Minibinder variants against a TonB family C-terminal domain

The target was a TonB family C-terminal domain-containing protein from Acetobacteraceae, possibly a single domain of it: MRTVEVPVAPGAIRLGAGMAGAPGESRAVGAPQPGCEDVIGYPESERQRGVTGAVVFRLRVSDDGRVVDARIVQPSGSFALDEAARRGVRRCRFVPALRDGVPVWGSRDYRVVFNLN

The starting design was a minibinder of 94 residues: DKDIEHDARGLLRFLRDAKREEDIEYAKRYLTDFLKNNEDKDYLRKYAQALVKVYKELERKEGLSFEKFKELYKVGEKVFKKKGVPAEGVEEIN

Modelled complex:
């Protein structure tokens, strides 16, 4: 008869620690929340036309992970794809930048890829 | 070209619906960056033609104002000129 430690599920704790870091930790703006690609969505008219491409945004992300600005660095060649990406990425949450363990505003370039299989 | 007109229509409908100056400026920057990222002068000439053609359709059918179109098109003209796009067949907007 001895107490056994309850194992902690892998991965879930890492997700819950994304907003703040260890003291002294500094990092750039990180990954978007899971499911951001579904929030962006593939415009149906472009999907039916077989239009693909990639757009690069320079995102400004607040200390709480909100996208406050999404400026195009490199358009995909399709306005509809680029506008869908811009509208969607602004609804995504991102892992904020850190300075000395504290969430801060930051910028980072992000590439949104529209691909068909 | 239908693909060129489709893209131009998307941008011009965005411009038609823009209510804030920031949205109008976004459309102008988008056009500038879009055109600068293309080195095919024949494509750019066709895109300029498509902008005018689609504007005339949207002005008639959907109410895109001349002032908004002119403001956008003038930005495009600067890029076409800078990249040496032939003026033949490219309409000048006054």
């Amino acid at each position: 008869m001895r107490t056994v430690e309850v194992p902690v599920a892998p991965g879930a704790i890492r997700l819950g620690a994304g907003m703040a870091g260890a003291p002294g930790e500094s990092r750039a703006v990180g990954a978007p929340q899971p499911g951001c690609e579904d929030v962006i969505g593939y415009p149906e008219s472009e999907r039916q036309r077989g239009v693909t491409g990639a757009v690069v945004f320079r995102l400004r992300v607040s200390d709480d992970g909100r996208v406050v600005d999404a400026r195009i660095v490199q358009p995909s060649g399709s306005f509809a794809l680029d506008e869908a990406a811009r509208r969607g990425v602004r609804r995504c949450r991102f892992v904020p930048a850190l300075r000395d363990g504290v969430p801060v505003w930051g910028s980072r370039d992000y590439r949104v890829v529209f691909n068909l299989n | 070209d239908k693909d060129i007109e489709h893209d131009a229509r998307g941008l011009l409908r965005f411009l038609r619906d823009a209510k804030r100056e920031e949205d109008i400026e976004y459309a102008k920057r988008y056009l500038t960056d879009f055109l600068k990222n293309n080195e095919d002068k024949d494509y750019l000439r066709k895109y300029a033609q498509a902008l005018v053609k689609v504007y005339k359709e949207l002005e008639r059918k959907e109410g895109l104002s001349f002032e908004k179109f002119k403001e956008l098109y003038k930005v495009g003209e600067k890029v076409f000129k800078k990249k040496g796009v032939p003026a033949e067949g490219v309409e000048e907007i006054n």

The site ran from a target strand bearing Arg71 and Ile72, through a loop around Gly77, into a helix bearing Phe79, Asp82, Glu83 and Arg86, with Glu46 and Arg49 alongside. The binder faced it with helices 1 and 2. All structures and binding changes described here were predicted by a computational model, not observed in experiments. Each trial altered the template, meaning the best design up to that point.

1. With Asp7Met applied, binding was expected to weaken. In helix 1, the binder's Asp7 had only grazed target Gly77, Ser78 and Phe79, yet the variant could not be placed reliably. A small polar group may suit the start of this target helix better than a long, greasy one.

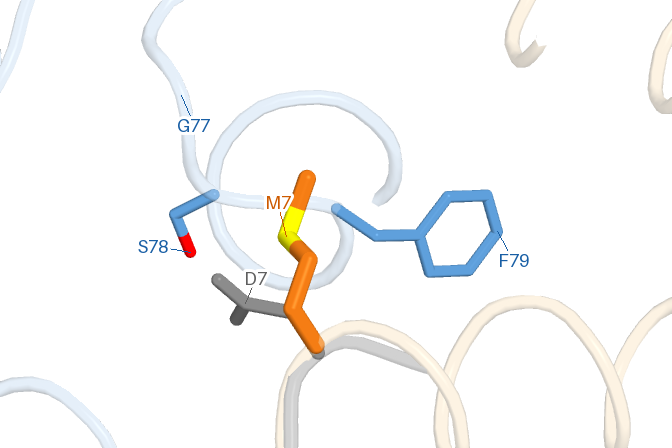
Asp7Met, overlaid on the earlier pose, with the old side chain gray, the new one orange and target Gly77, Ser78 and Phe79 blue. Dashes in these pictures mark polar contacts in a single prediction; some don't hold up in repeat predictions, and the text doesn't count them.

2. Here Asp7Met together with Phe14Lys lowered predicted binding. The binder's Phe14, also in helix 1, had rested against target Phe79 and Glu83, and no dependable pose emerged for the double variant. Since the methionine was unfavorable alone, the lysine's share could not be judged.

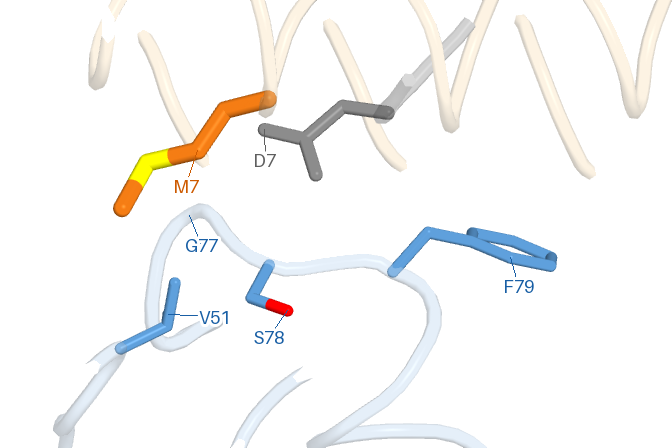
Asp7Met beside target Val51, Gly77, Ser78 and Phe79.

3. The Arg29Tyr variant was predicted to bind less strongly. In helix 2, the binder's Arg29 had leaned on target Arg71 despite their like charges. Tyrosine removed that charge but left the binding mode uncertain, perhaps because a rigid ring fitted poorly beside the strand.

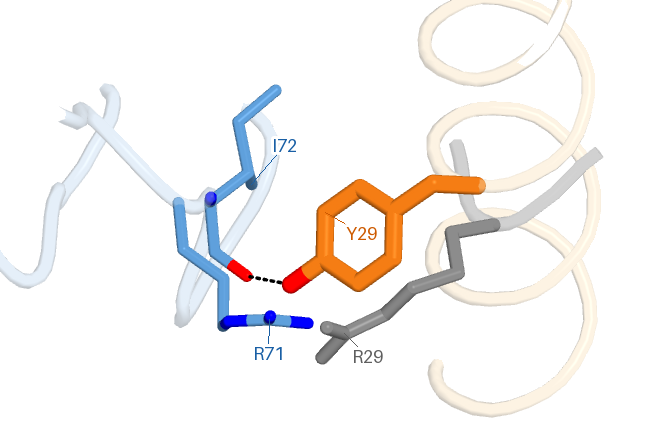
Arg29Tyr beside target Arg71 and Ile72.

4. When His6Ser was applied, the hold on the target was predicted to loosen. The binder's His6, in helix 1, had hydrogen-bonded to target Glu46 and lain against Arg49. The variant had no well-defined pose, and serine may simply have been too short to reach this patch.

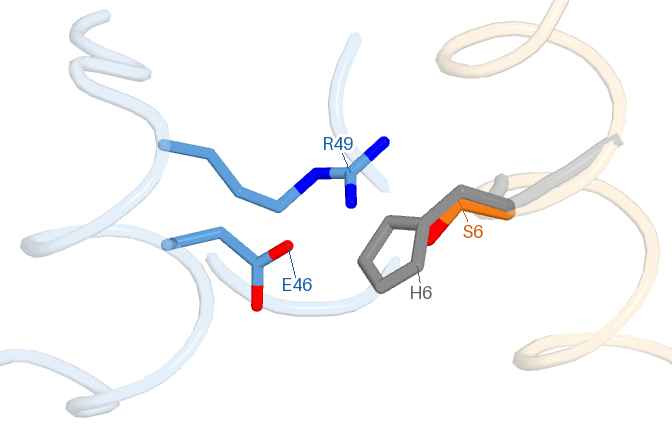
His6Ser, overlaid on the earlier pose, with target Glu46 and Arg49.

5. Here Phe14Lys alone reduced computed binding. The binder's ring had covered target Phe79 and Glu83, and without it the model found no convincing placement. Lysine could in principle pair with the glutamate, but a broad nonpolar face seemed to matter more.

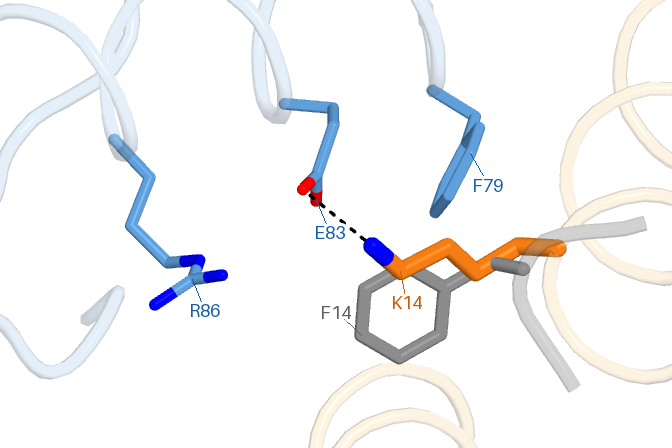
Phe14Lys with target Phe79, Glu83 and Arg86.

6. The Tyr26Phe variant was predicted to bind more strongly, and it became the template. In helix 2, the binder's Tyr26 had touched target Ile72 and Arg86; phenylalanine also reached Phe79 and Glu83. Binder Asp7 gained a hydrogen bond to the target's Phe79 backbone, and binder Glu22 and Asp23 formed salt bridges with target Arg90 and Arg86 respectively, although binder Arg29 no longer rested on target Arg71. Shedding a hydroxyl, which is costly to bury without a partner, plausibly let the ring settle further in.

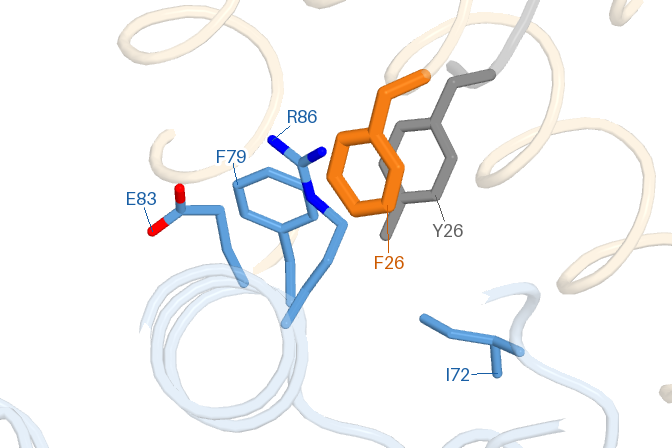
Tyr26Phe among target Ile72, Phe79, Glu83 and Arg86.

7. With Phe26Trp and Tyr30Leu applied, binding was expected to weaken sharply. The binder's Tyr30, a turn from Phe26, had contacted target Ile72, Phe79 and Asp82, hydrogen-bonding to Asp82 and the Phe79 backbone. The variant could not be positioned with confidence. Tryptophan may have crowded the site, and leucine lacks both ring and hydroxyl, but the effects were inseparable.

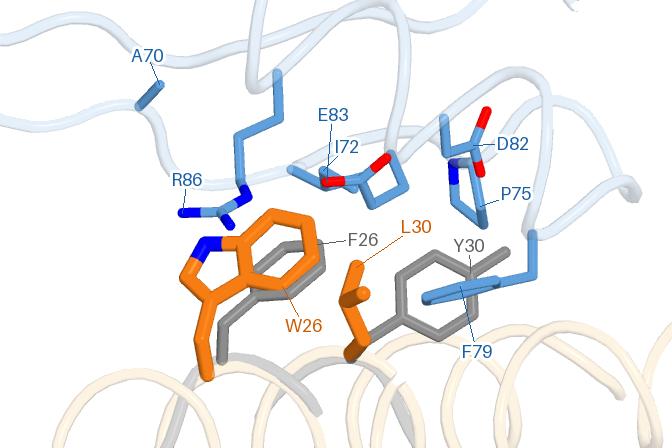
Phe26Trp and Tyr30Leu, overlaid on the earlier pose, with target Ile72, Phe79, Asp82, Glu83 and Arg86.

8. Here Leu11Ile with Phe14Asn greatly lowered predicted binding. Both original residues, in the binder's helix 1, had pressed on target Phe79, and no trustworthy pose remained. Isoleucine branches closer to the backbone and asparagine is small and polar, so either could have spoiled the nonpolar cover.

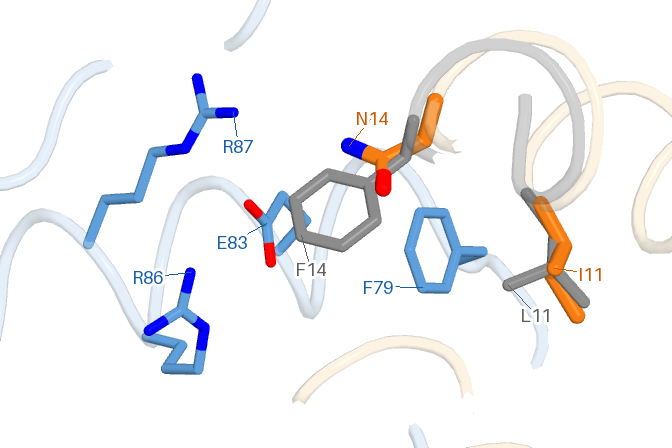
Leu11Ile and Phe14Asn with target Phe79, Glu83, Arg86 and Arg87.

9. The Asn37Val variant was expected to bind about as strongly as the template. In the binder's helix 2, valine sat against target Pro75, which asparagine had only brushed, and binder Arg29 gained a salt bridge to target Asp69. These extra contacts brought no evident advantage, and the change was not kept.

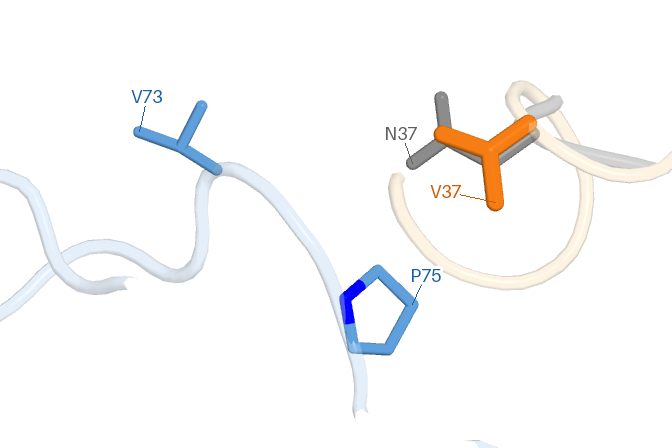
Asn37Val beside target Val73 and Pro75.

10. When Asp33Glu was applied, binding was predicted to strengthen greatly, and the variant became the template. The binder's Asp33, in helix 2, had scarcely reached target Ile72, whereas glutamate lay against both Ile72 and Pro75. Binder Phe26, Arg29 and Tyr30 gained packing against target Asp82, Arg71 and Pro75 respectively, though Tyr30 lost its hydrogen bond to Asp82. With the charge unchanged, the reach of the extra methylene was the likely cause.

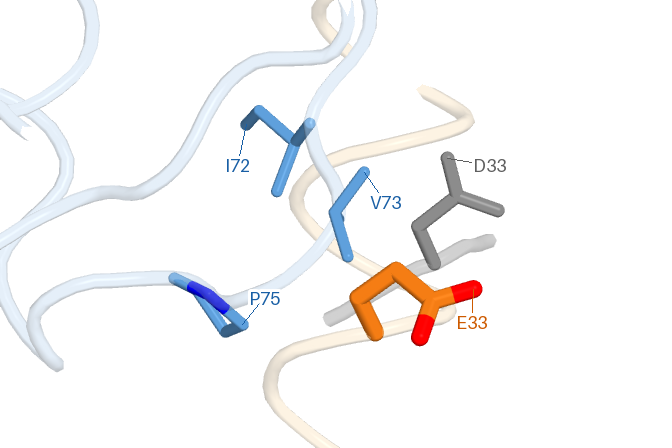
Asp33Glu beside target Ile72, Val73 and Pro75.

11. Here Leu11Trp lowered modelled binding by a wide margin. Both side chains met target Phe79 from the binder's helix 1, so the contacts did not explain the loss. The indole may have been too bulky for a space that suited leucine.

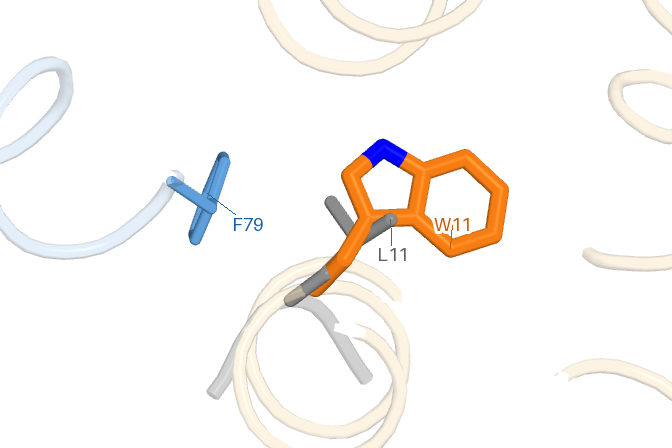
Leu11Trp beside target Phe79.

12. The Phe26His variant was predicted to bind less strongly. The binder's Phe26 had spanned target Ile72, Phe79, Asp82, Glu83 and Arg86; histidine kept only Arg86, adding a hydrogen bond to it. Binder Tyr30 regained its bond to target Asp82 but left Ser78, while binder Asp7 lost its hydrogen bond and Glu22 its salt bridge. The new polar contacts apparently could not replace broad nonpolar packing.

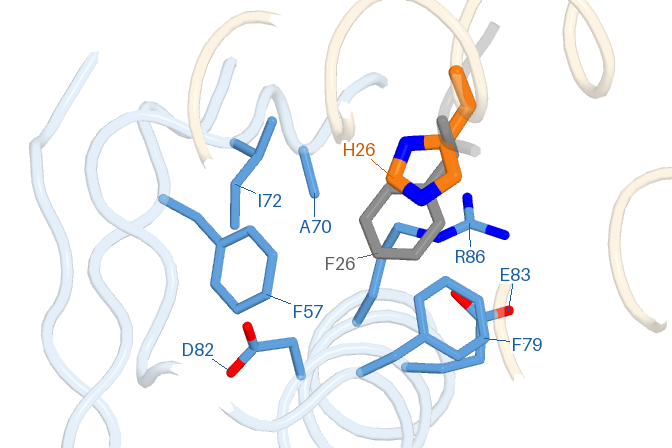
Phe26His among target Phe57, Ile72, Phe79, Asp82, Glu83 and Arg86.

13. With Glu88Leu applied, binding was expected to persist largely unchanged. This binder loop position made no lasting contact with the target as either residue, and the template stayed as it was.

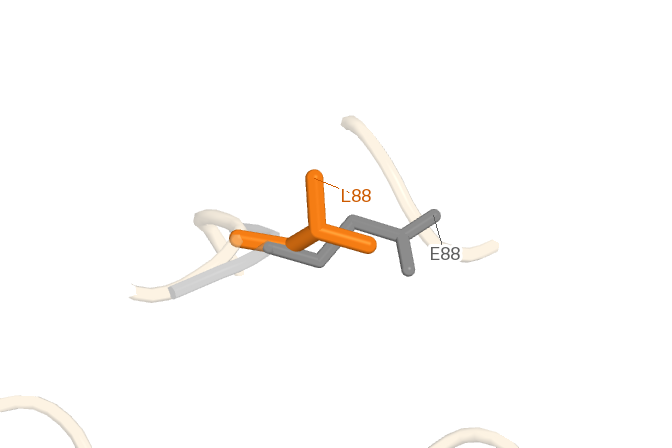
Glu88Leu, with no target residue near enough to be drawn.

14. Here His6Tyr with Glu22Ala kept predicted binding about steady. Like histidine, the binder's Tyr6 hydrogen-bonded to target Glu46 and lay against Arg49. In helix 2, binder Ala22 lost the salt bridge to target Arg90 but still bonded to Arg86 through its own backbone. That bridge seemed dispensable, unless the tyrosine compensated. Neither change was kept.

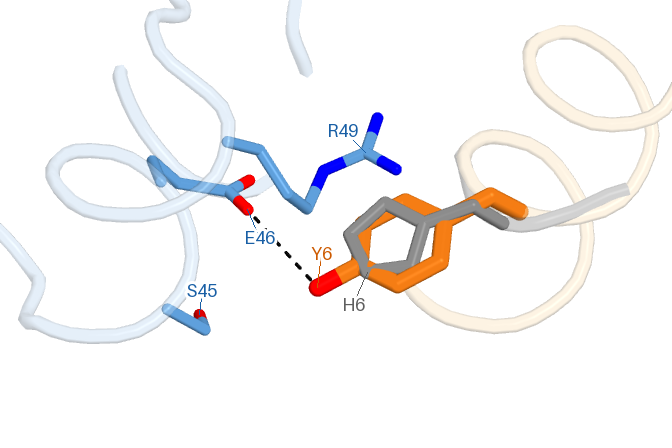
His6Tyr with target Ser45, Glu46 and Arg49.

15. The Arg29Glu variant was expected to bind about as well as the template, and was not adopted. Glutamate kept arginine's contact with target Arg71 and its hydrogen bond to the Ile72 backbone, and added packing on Ile72, while binder Tyr30 slipped off target Pro75. Relieving the like-charge pairing was apparently not enough for a net gain.

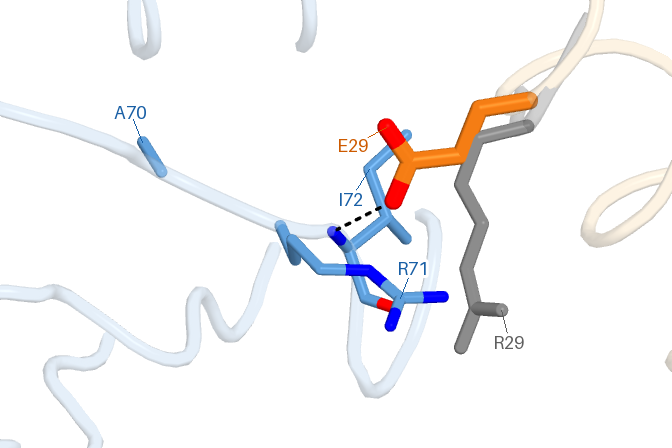
Arg29Glu beside target Ala70, Arg71 and Ile72.

16. When Asp7Ala was applied, binding was predicted to weaken severely. The binder lost its hydrogen bond from position 7 to the target's Phe79 backbone, and alanine merely skimmed Gly77. Binder Phe26 also came away from target Ile72, Asp82 and Glu83, although binder Tyr30 bonded to Asp82 and binder Phe34 reached target Pro75. Aspartate is well suited to accepting a bond from an exposed amide at the start of a helix, and may thereby have held the interface in register.

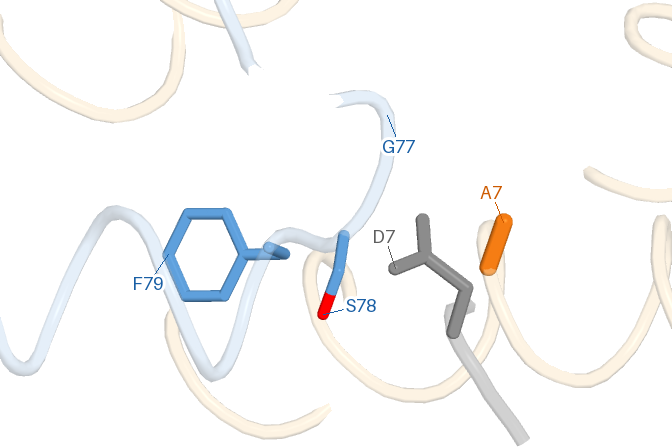
Asp7Ala beside target Gly77, Ser78 and Phe79.

17. Here His6Arg left computed binding roughly level, and was not kept. Arginine still lay against target Arg49, now with like charges close together, but the hydrogen bond to target Glu46 vanished, as did the salt bridge from binder Asp3 to Arg49. Taken with the serine and tyrosine variants, this suggested that reach mattered more here than those polar links.

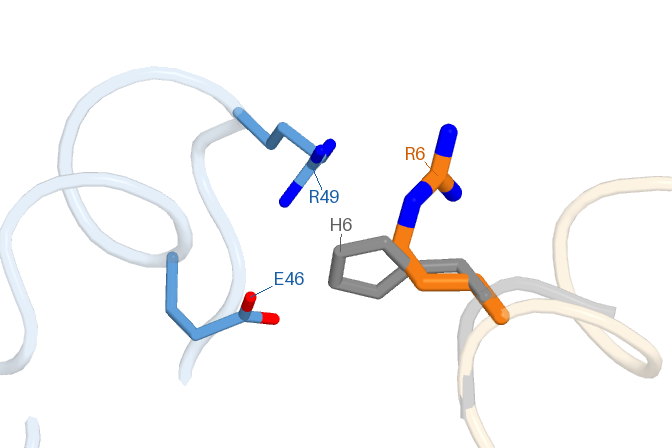
His6Arg with target Glu46 and Arg49.

18. The Lys19Glu variant was predicted to bind much as the template did. Neither side chain in this binder loop engaged the target consistently, so the charge reversal presumably had little to act on. It was not carried forward.

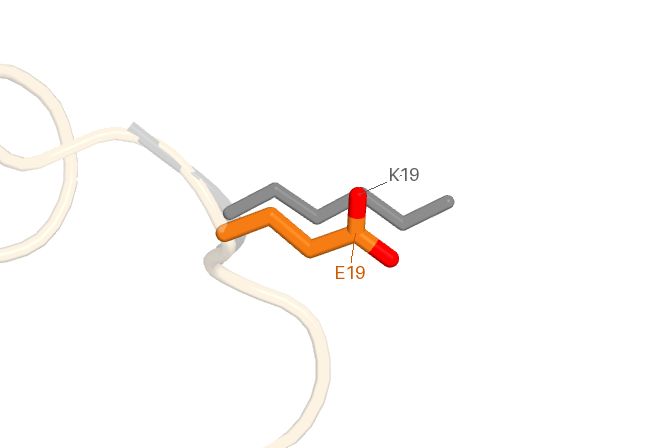
Lys19Glu, with no target residue within drawing range.

19. With Arg29Asn and Phe34His applied, binding was expected to strengthen, and both were kept. The binder's Asn29 retained contact with target Arg71 and the bond to the Ile72 backbone, shed the like charge and added packing on Ile72. Further along helix 2, binder His34 covered target Gly77 as phenylalanine had, while binder Tyr30 left target Pro75. Arg29Glu had given much the same contacts without benefit, so they did not explain the gain, and neither change could be credited alone.

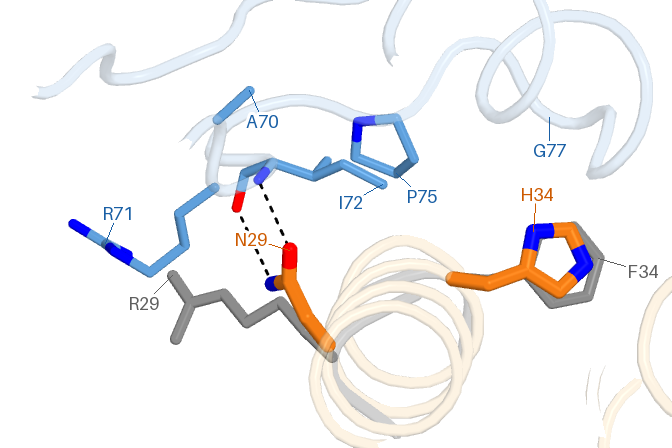
Arg29Asn and Phe34His with target Ala70, Arg71, Ile72, Pro75 and Gly77.

The best design overall carried Tyr26Phe, Arg29Asn, Asp33Glu and Phe34His, had a confidently modelled interface, and was predicted to bind far better than the start: DKDIEHDARGLLRFLRDAKREEDIEFAKNYLTEHLKNNEDKDYLRKYAQALVKVYKELERKEGLSFEKFKELYKVGEKVFKKKGVPAEGVEEIN

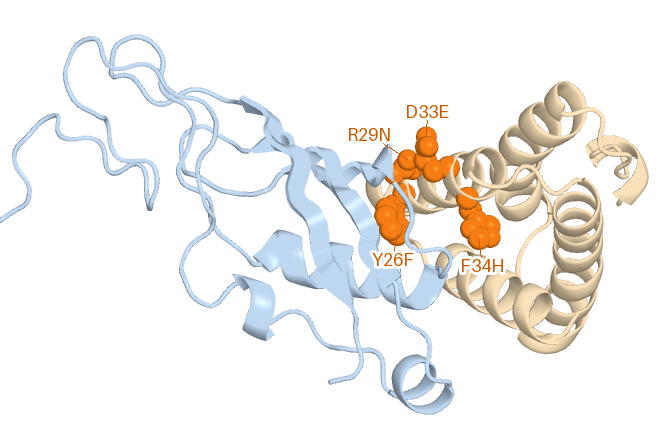
The final complex, with the target pale blue, the binder pale orange and side chains that differ from the start as orange spheres.

Against this target, the predictions favored a closely fitted nonpolar cover over its Phe79 and Ile72, supplied by binder Leu11, Phe14, Phe26 and Tyr30. Phenylalanine was preferred to tyrosine or histidine at position 26, and to lysine at 14, while leucine was much preferred to tryptophan at 11. Binder Tyr30 added a hydrogen bond to the target backbone, though it was never changed alone. Around this core, the predictions favored binder Asp7, bonded to the target's Phe79 backbone, and binder Glu33, long enough to reach target Ile72 and Pro75.

At the edges, they favored binder Asn29 and His34 as a pair, and a side chain at position 6 large enough to lie against target Arg49. Individual peripheral salt bridges seemed to count for little, as did changes at binder loop positions 19 and 88. In the binder, the predictions argued against extra bulk at 11, polar replacements for the core rings, methionine or alanine at 7, serine at 6 and tyrosine at 29.